# A nanobody against a mycobacterial DUF6841 protein

A loop glutamate, ringed by hydrogen bonds from the nanobody's CDR2, is the landmark of this site on a DUF6841 domain-containing protein from Mycobacteriaceae. The structures and outcomes described here are all predictions from models, and none has been checked by experiment.

Target sequence: MPLDADSVDRWIAEYLGTFAACARGEVDMATLLPYYGVPLIFTSADGVTTVMTDDEAAAVIQSLIDGLRANGYHRTEVLHPEVTMLNSSSAVYRAAMSRRNSQNEEIDCPTVTYIVTDDVAGPRIVLLAAG

Starting nanobody: QLQLQESGPGLVKPSETLSLTCTVSGGSVSSSNSLWGWIRQPPGKGLEWIGHINNIGNTYYNPSLENRVTISVDTSKNQFSLKLSSVTAADTAVYYCARKRFDFLTGQFKEVRGQGTLVTVSS

Folding the sequences together gives this model.
Amino acid sequence: MPLDADSVDRWIAEYLGTFAACARGEVDMATLLPYYGVPLIFTSADGVTTVMTDDEAAAVIQSLIDGLRANGYHRTEVLHPEVTMLNSSSAVYRAAMSRRNSQNEEIDCPTVTYIVTDDVAGPRIVLLAAG
Amino acid sequence: QLQLQESGPGLVKPSETLSLTCTVSGGSVSSSNSLWGWIRQPPGKGLEWIGHINNIGNTYYNPSLENRVTISVDTSKNQFSLKLSSVTAADTAVYYCARKRFDFLTGQFKEVRGQGTLVTVSS
């Protein structure tokens, strides 16, 4: 199926659920990692990191998970999602991501942007921007 | 360099409303992935989180205070504020404003905090 706004929305929802389950220790990194494509770019007001291999991506993602878990992270509540199709092979997903602890208290709520691409291997996040 | 400065009366009478403003300089109250919040430290006690407002305008408050707390943002003045109603002597504390943000490069939460202002509730 070609990439469209509804499929991107469902796929990102699956990704976010998998990310949270991985952070809770319910699934392993090997289950989460296929949502990302390399080269992968992380960007925020604090800088840019580019990873070129799956091992590098796993290390960066695990570091993010560890920091969130240290602050009680349990799940993400998506607010005001917006999908913009760039073409049939790529999209921009943007939303406020209210990250909650197990008592449903908000840890933070960054606006996050994903660039999703889709080729023969299926959809992948290739850029994650916070802010 | 981001800086936060608390301002407001240092003395508030019981039953009145405590009102503080935090002025943000070296950055924008609207331009970052930030939580803008208030914490306090009563004499001889630890820090107590009061609440925050996130970058899309939603507010979250400490349940023990939530019926008395309002946090708001004034983007035109680059400020955010705290109102705490119906104060008692138990609300005497040093009040700090703070910005909290998750750093996606290091995987750590970072906080910038003001110097704090003492508010005494007394007749």
């Amino acid at each position: 199926m070609p990439l469209d706004a509804d499929s991107v929305d469902r796929w990102i929802a699956e990704y976010l659920g998998t990310f949270a389950a991985c952070a809770r220790g319910e699934v392993d990194m090997a289950t989460l990692l296929p949502y990302y494509g390399v080269p992968l770019i992380f960007t925020s007001a604090d800088g840019v990191t580019t990873v070129m291999t799956d091992d590098e991506a796993a290390a960066v993602i695990q570091s993010l998970i560890d920091g969130l878990r240290a602050n009680g992270y349990h799940r993400t509540e998506v607010l005001h999602p917006e999908v913009t199709m760039l073409n049939s092979s790529s999209a921009v997903y943007r939303a406020a991501m209210s990250r909650r602890n197990s008592q449903n208290e908000e840890i933070d709520c960054p606006t996050v942007t994903y660039i999703v691409t889709d080729d023969v291997a299926g959809p992948r996040i290739v850029l994650l921007a916070a802010g | 360099q981001l800086q936060l400065q608390e301002s407001g009366p240092g003395l508030v009478k019981p039953s009145e409303t405590l009102s503080l403003t935090c002025t943000v300089s070296g950055g924008s109250v609207s331009s970052s992935n930030s939580l803008w919040g208030w914490i306090r430290q009563p004499p001889g006690k630890g820090l107590e989180w009061i609440g925050h407002i996130n970058n899309i305008g939603n507010t979250y408050y400490n349940p023990s205070l939530e019926n008395r707390v309002t946090i708001s943002v004034d983007t035109s003045k680059n400020q955010f504020s705290l109102k705490l109603s119906s104060v008692t002597a138990a609300d005497t504390a040093v009040y700090y404003c703070a910005r909290k943000r998750f750093d996606f490069l290091t995987g750590q939460f970072k906080e910038v905090r003001g110097q704090g202002t003492l508010v005494t509730v007394s007749s």

Numbering runs sequentially along each chain, with no antibody scheme, and the glutamate is target Glu106. Mutations are always in the binder. Each round is compared with the parent, the best design so far.

## CDR3 near target Asp46

Binder Arg101 forms a salt bridge with target Asp46. Is the R101K variant predicted to bind better or worse than the parent?

Neither; it ranks about the same, and the parent stays. Lysine keeps the salt bridge, which suggests that either positive side chain can serve.

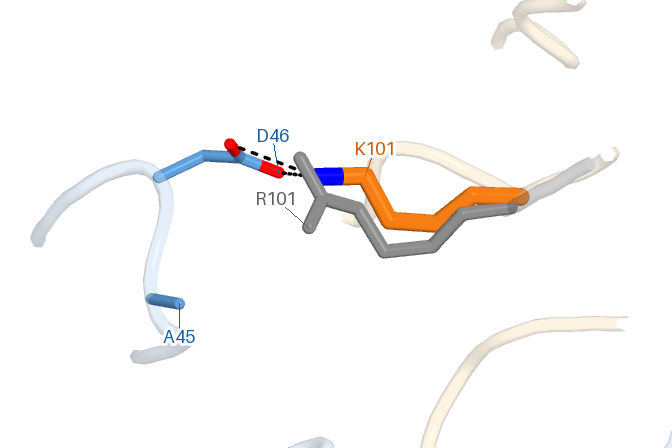
R101K beside target Ala45 and Asp46, with the old side chain gray, the new one orange and target residues blue. Throughout, dashed lines are the polar contacts of just the one model drawn; the text follows the consensus of the predictions, so the two can differ.

Binder Phe104 rests against target Leu128 and Ala130. Does F104E lose or gain predicted affinity?

There is neither gain nor loss, so Phe104 stays. The glutamate touches target Leu64 and Ala130 and forms a salt bridge with Arg99. Losses elsewhere, including the hydrogen bond from binder His52 to target Glu106, may cancel the benefit.

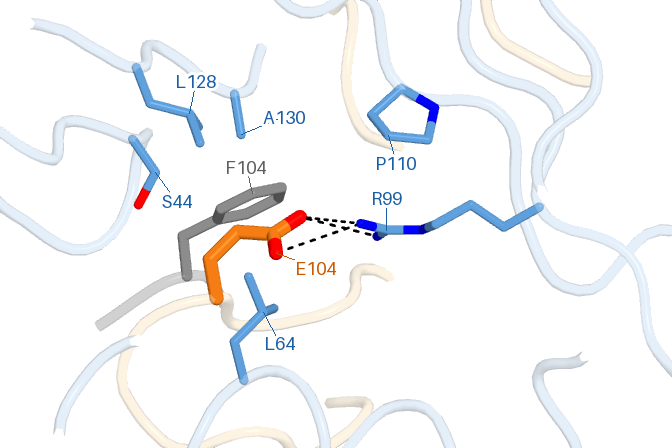
F104E among target Leu64, Arg99, Leu128 and Ala130.

## Around target Glu106 and Asp46

Binder Asn54 hydrogen-bonds to target Glu106 and touches Cys109. How would you characterise the modelled effect of N54D on binding?

It is unfavourable: predicted binding suffers, and the mutation is dropped. The variant has no reliable placement. Aspartate probably fails to replace the amide as a hydrogen-bond donor and brings a like charge close to the glutamate.

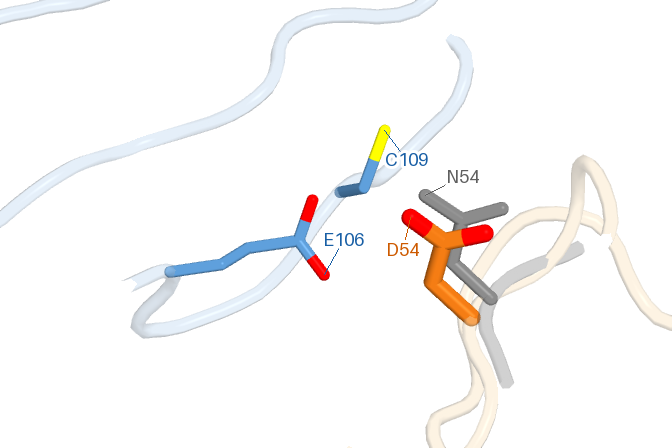
N54D beside target Glu106 and Cys109.

Binder Tyr60 lies against target Arg100 and Glu106 and hydrogen-bonds to both. True or false: Y60I boosts predicted affinity?

False; it falls steeply, and Tyr60 stays. The variant's position is uncertain, but isoleucine lacks both the reach of the ring and its hydroxyl, which likely explains the loss.

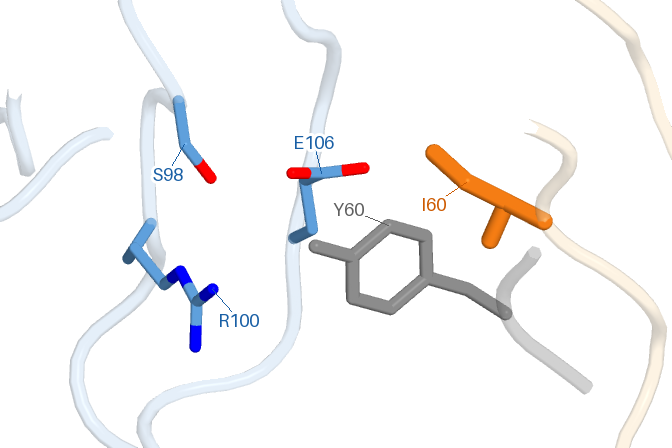
Y60I near target Ser98, Arg100 and Glu106.

Binder Phe104 touches target Leu128 and Ala130, while its neighbour Leu105 touches target Asp46 and Gly47. Does combining F104H with L105N reduce predicted affinity?

Yes, it reduces it greatly, and neither is kept. No dependable complex emerges. Making adjacent hydrophobic residues polar may undo the loop's packing, though the blame cannot be divided.

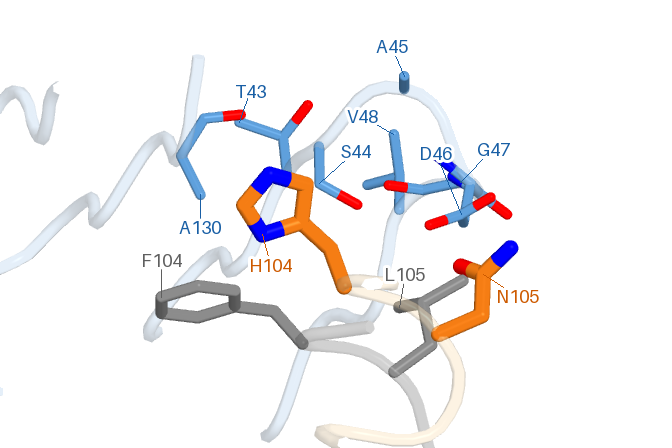
F104H and L105N overlaid on the parent's pose, near target Asp46, Gly47 and Ala130.

Binder His52 sits against target Glu106 and hydrogen-bonds to it. Would ordering H52I be expected to give you a better binder?

No, a far worse one by prediction, so His52 stays. The new contacts cannot be read with confidence. Isoleucine has no side-chain donor and presumably leaves the carboxylate short of a partner.

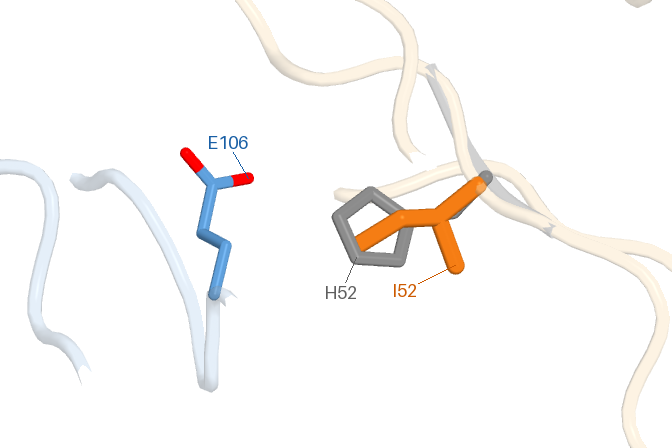
H52I overlaid on the parent's pose, beside target Glu106.

## CDR3 and the target helix

Binder Phe104 meets target Leu128 and Ala130, and binder Gly107 only grazes Ser63, Leu64 and Gly67 in a target helix. Is a variant with F104M and G107N predicted to bind better or worse than the parent?

Far better, and it becomes the parent. Met104 touches target Ser44 and makes a backbone hydrogen bond to Asp46. Asn107 lies against target Ser63 and Leu64, hydrogen-bonding to the serine. Elsewhere, binder Lys100 gains hydrogen bonds to target Asn71 and the Ile107 backbone, and binder Asn55 to the backbone of target Cys109. The loop seems to settle more closely, but neither mutation can take sole credit.

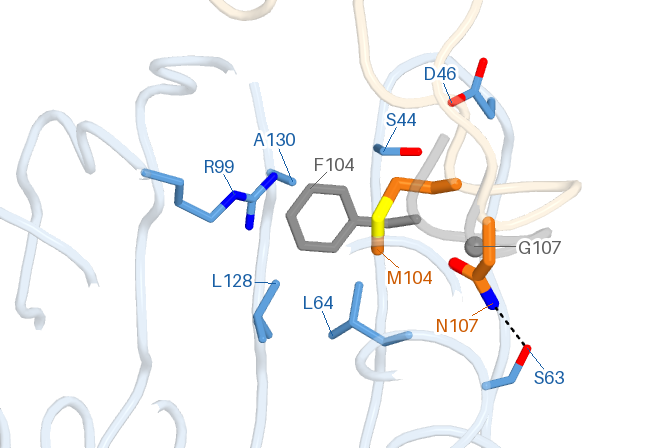
F104M and G107N with target Ser44, Asp46, Ser63 and Leu64.

Binder Met104 now touches target Ser44, with a backbone hydrogen bond to Asp46. Does M104Y lose or gain computed affinity?

It gains, and Tyr104 is carried forward. Tyrosine keeps those contacts, adds packing against target Leu64 and Ala130, and hydrogen-bonds to Arg99. Binder Ser32 also gains a hydrogen bond to the backbone of target Gly131. A ring with a polar tip appears to suit this mix of hydrophobic surface and arginine.

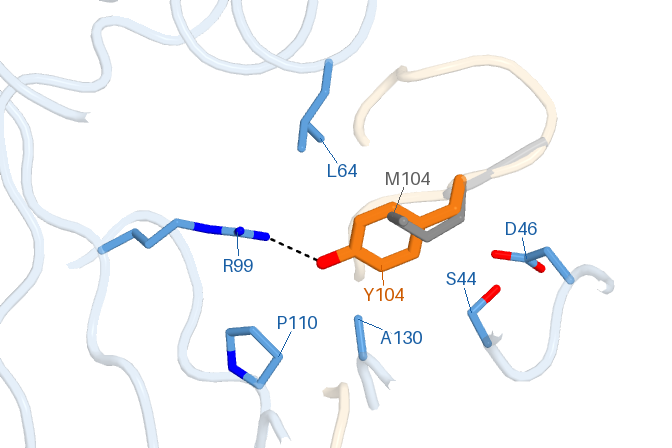
M104Y among target Ser44, Asp46, Leu64, Arg99 and Ala130.

## The acidic loops and their hydrophobic neighbours

Binder Asn54 hydrogen-bonds to target Glu106 and touches Cys109, while binder Leu105 now just brushes target Asp46. What is the modelled effect of N54D with L105I?

It is strongly unfavourable to predicted binding, and the parent stands. The variant cannot be placed reliably. N54D is harmful alone in an earlier round, so repulsion from Glu106 probably contributes; the share of L105I is unknown.

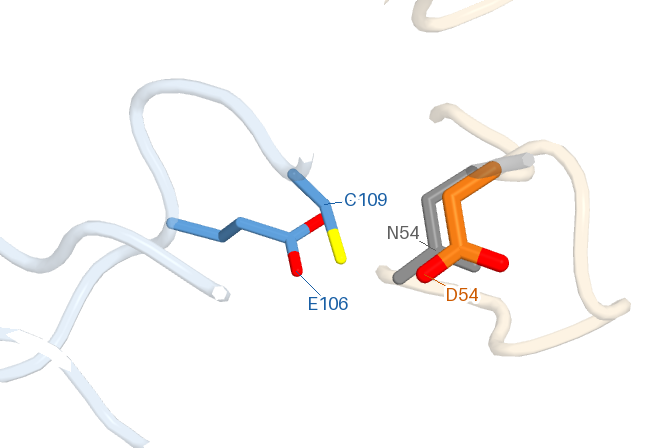
N54D overlaid on the parent's pose, beside target Glu106 and Cys109.

Binder Arg101 pairs with target Asp46, and binder Phe109 nestles among target Leu68, Asn71, Ile107 and Asp108. True or false: R101K with F109I raises predicted affinity?

False; it drops sharply, and both are discarded. There is no trustworthy pose to inspect. Since R101K alone is neutral in the starting design, suspicion falls on losing the broad ring of Phe109, although F109I is not tried separately.

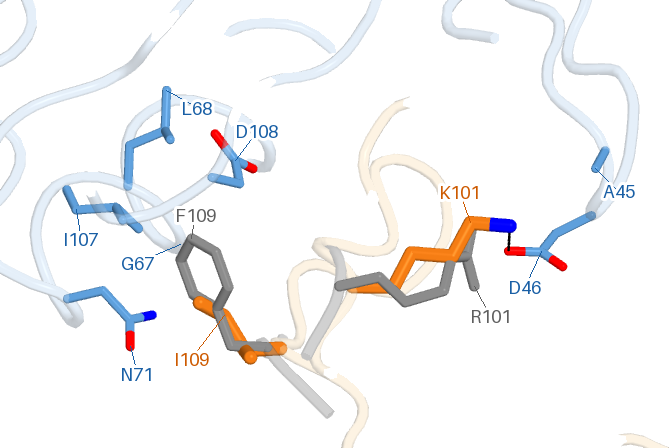
R101K and F109I with target Asp46, Leu68, Asn71, Ile107 and Asp108.

Binder Asp103 sits close to target Asp46, which carries the same charge. Does D103N reduce predicted affinity?

No, it raises it, and this variant becomes the parent. Asn103 makes only glancing contact with Asp46, so the gain probably comes from removing repulsion while keeping the side chain's size.

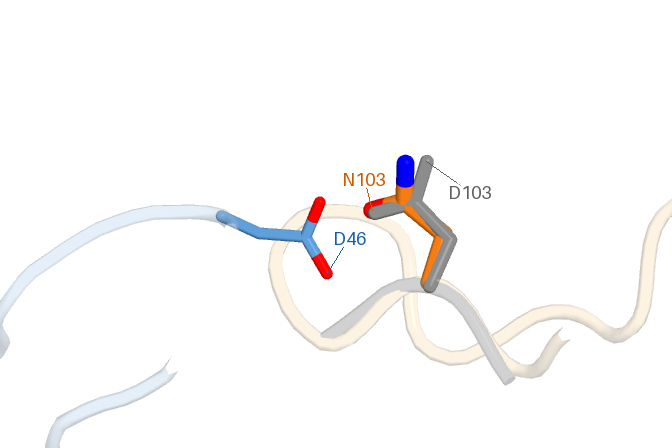
D103N beside target Asp46.

Binder Phe102 lies along the target helix at Leu64, Gly67 and Leu68. Should you expect a better binder from ordering F102E?

No, the prediction is for a much worse one, and Phe102 stays. Although no clear arrangement is found, burying a carboxylate against leucines would likely cost both hydration and hydrophobic packing.

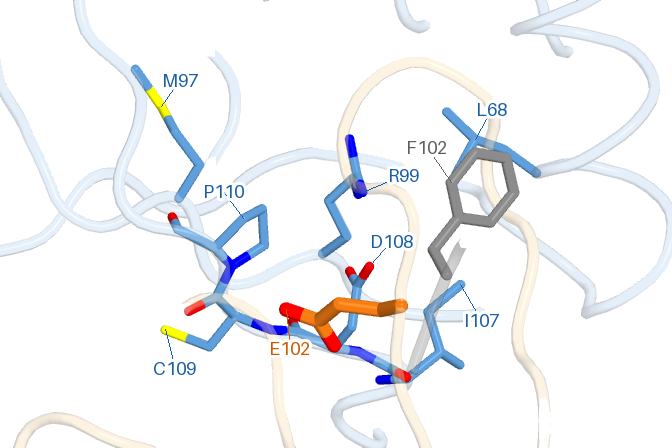
F102E overlaid on the parent's pose, near target Leu68, Met97, Arg99 and Asp108.

Binder His52 hydrogen-bonds to target Glu106. Binder Tyr104 now touches target Phe42, Ser44, Leu64 and Ala130 and bonds to Asp46 and Arg99. Is H52R with Y104N predicted to bind better or worse than the parent?

Far worse, so neither is adopted. The geometry is unresolved. Arginine may be too long for its place despite its complementary charge, and asparagine may be too small to replace the ring; either or both could be responsible.

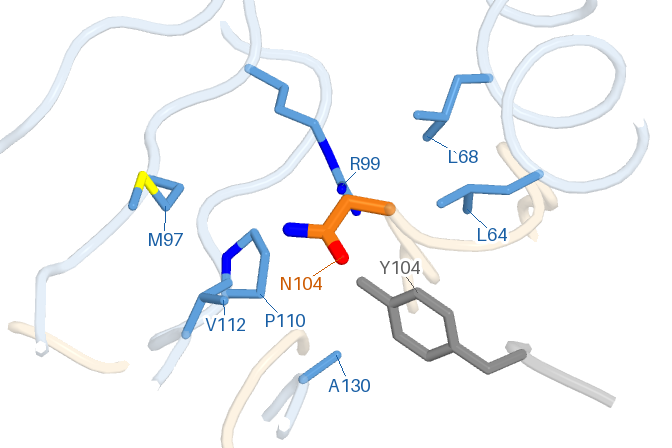
Y104N overlaid on the parent's pose, near target Leu64, Arg99, Pro110 and Ala130.

Binder Arg101 makes its salt bridge with target Asp46, and binder Asn107 hydrogen-bonds to target Ser63. Does R101W with N107G lose or gain modelled affinity?

It loses, and the parent is retained. Trp101 offers Asp46 a hydrogen bond without a charge, while Gly107 scarcely reaches the helix. Binder Tyr104 also loses touch with target Phe42 and Ser44, and binder Lys100 loses its bond to target Asn71. Both mutations plausibly contribute.

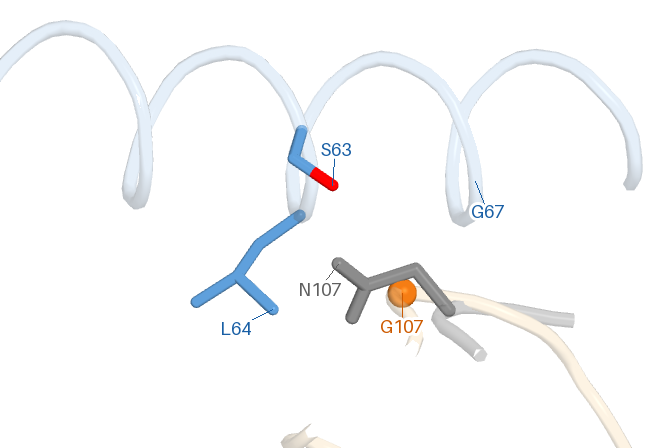
N107G beside target Ser63, Leu64 and Gly67.

Binder Tyr104 fits among target Phe42, Ser44, Leu64 and Ala130, with hydrogen bonds to Asp46 and Arg99. How would you characterise the computed effect of Y104W?

It is unfavourable: predicted binding weakens, and Tyr104 stays. Tryptophan keeps much of the packing and leans on target Arg99 and Pro110, but gives up the Arg99 hydrogen bond and the Phe42 contact. Its bulk may also shift the loop, since binder Lys100 loses its bond to target Asn71 and binder Phe102 its contact with target Gly67.

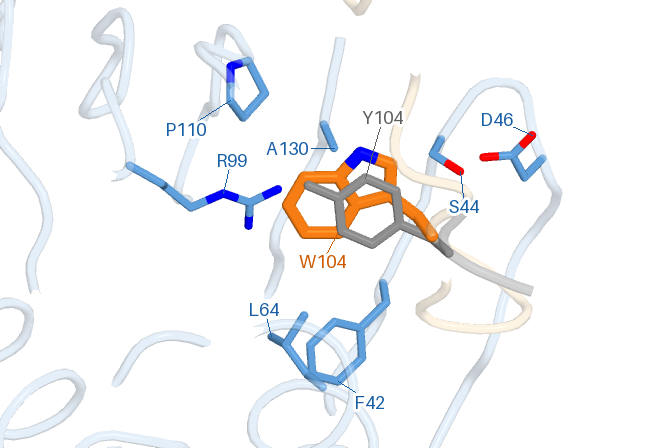
Y104W among target Phe42, Ser44, Leu64, Arg99 and Pro110.

## Near target Leu79, Asp108 and the C-terminus

Binder Asn58, in CDR2, lightly brushes target Leu79. True or false: N58W boosts predicted affinity?

False; it goes down, and Asn58 stays. Tryptophan does settle against Leu79, and binder Asn33 gains contact with target Gly131, so the contacts do not explain the loss.

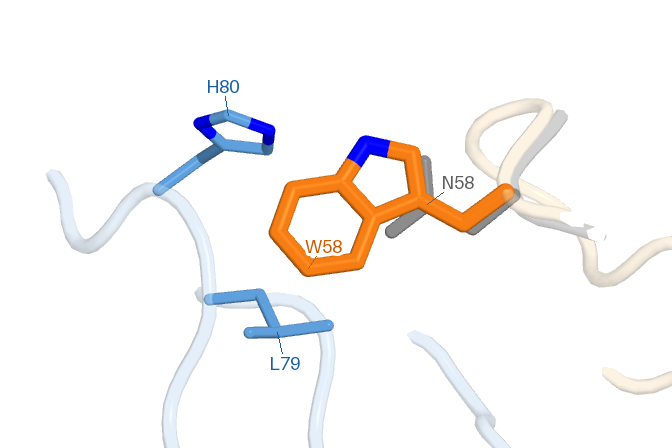
N58W beside target Leu79 and His80.

Binder Phe109 contacts target Leu68, Asn71, Ile107 and Asp108. Does F109Y reduce predicted affinity?

No, it leaves it about as it is, and the parent stays. Tyrosine preserves the packing and adds a hydrogen bond to Asp108. That may be offset by the bonds lost from binder Ser32 to target Gly131 and from binder Lys100 to target Asn71.

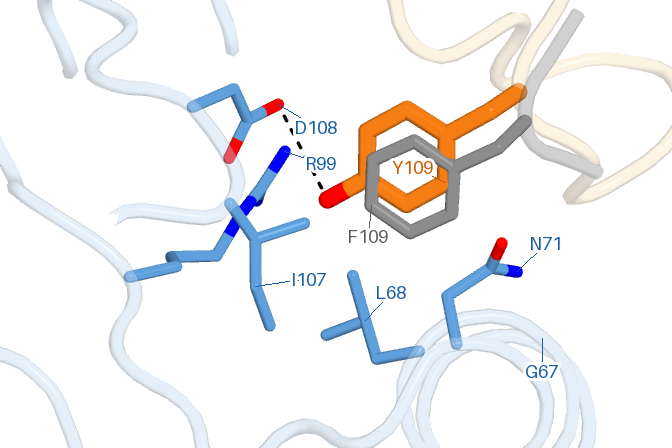
F109Y among target Leu68, Asn71, Ile107 and Asp108.

Binder Ser32, in CDR1, pairs backbone to backbone with target Thr111 and hydrogen-bonds to the Gly131 backbone. Binder Asn103 skims target Asp46. Would ordering S32E with N103R be expected to give you a better binder?

No, it is predicted to be far worse, and neither is kept. No convincing complex is obtained. Glutamate may crowd the end of the target chain, or arginine may not fit beside Asp46, but the effects cannot be separated.

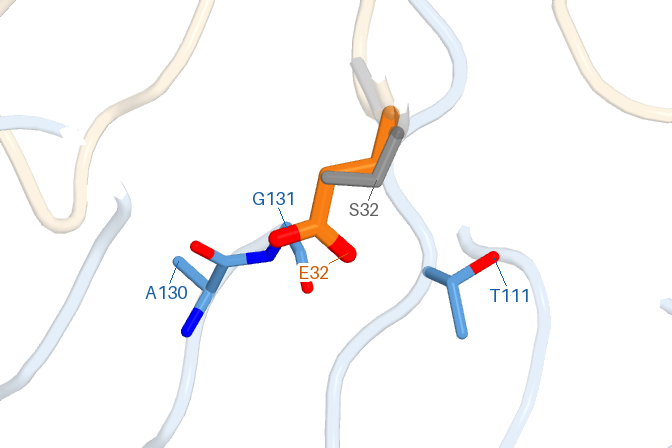
S32E overlaid on the parent's pose, near target Thr111, Ala130 and Gly131.

## The whole interface

The best design carries D103N, F104Y and G107N and is predicted to bind far better than the start, with a confidently modelled interface.

Final nanobody: QLQLQESGPGLVKPSETLSLTCTVSGGSVSSSNSLWGWIRQPPGKGLEWIGHINNIGNTYYNPSLENRVTISVDTSKNQFSLKLSSVTAADTAVYYCARKRFNYLTNQFKEVRGQGTLVTVSS

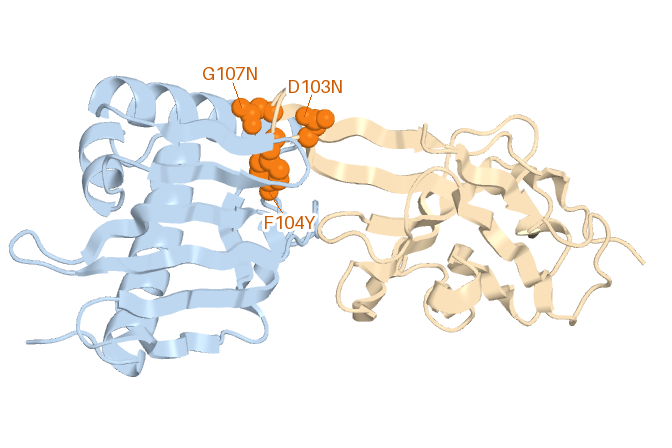
The final complex, with the target pale blue, the binder pale orange and side chains that differ from the start as orange spheres.

In CDR2, the predictions favour hydrogen-bonding side chains around target Glu106 and Arg100, supplied by binder His52, Asn54 and Tyr60. In CDR3, they favour aromatic rings at 102 and 109 against the target helix, and tyrosine at 104, which combines packing with a hydrogen bond to target Arg99. Neutral asparagine is preferred to aspartate at 103. A positive residue at 101 facing target Asp46, asparagine at 107 facing target Ser63 and a small serine at 32 also appear useful, though that evidence rests on paired mutations.

The predictions argue against acidic residues at binder positions 54 and 102, against aliphatic replacements at 52 and 60, and against tryptophan at 58 or 104, where extra bulk brings new contacts but weaker modelled binding.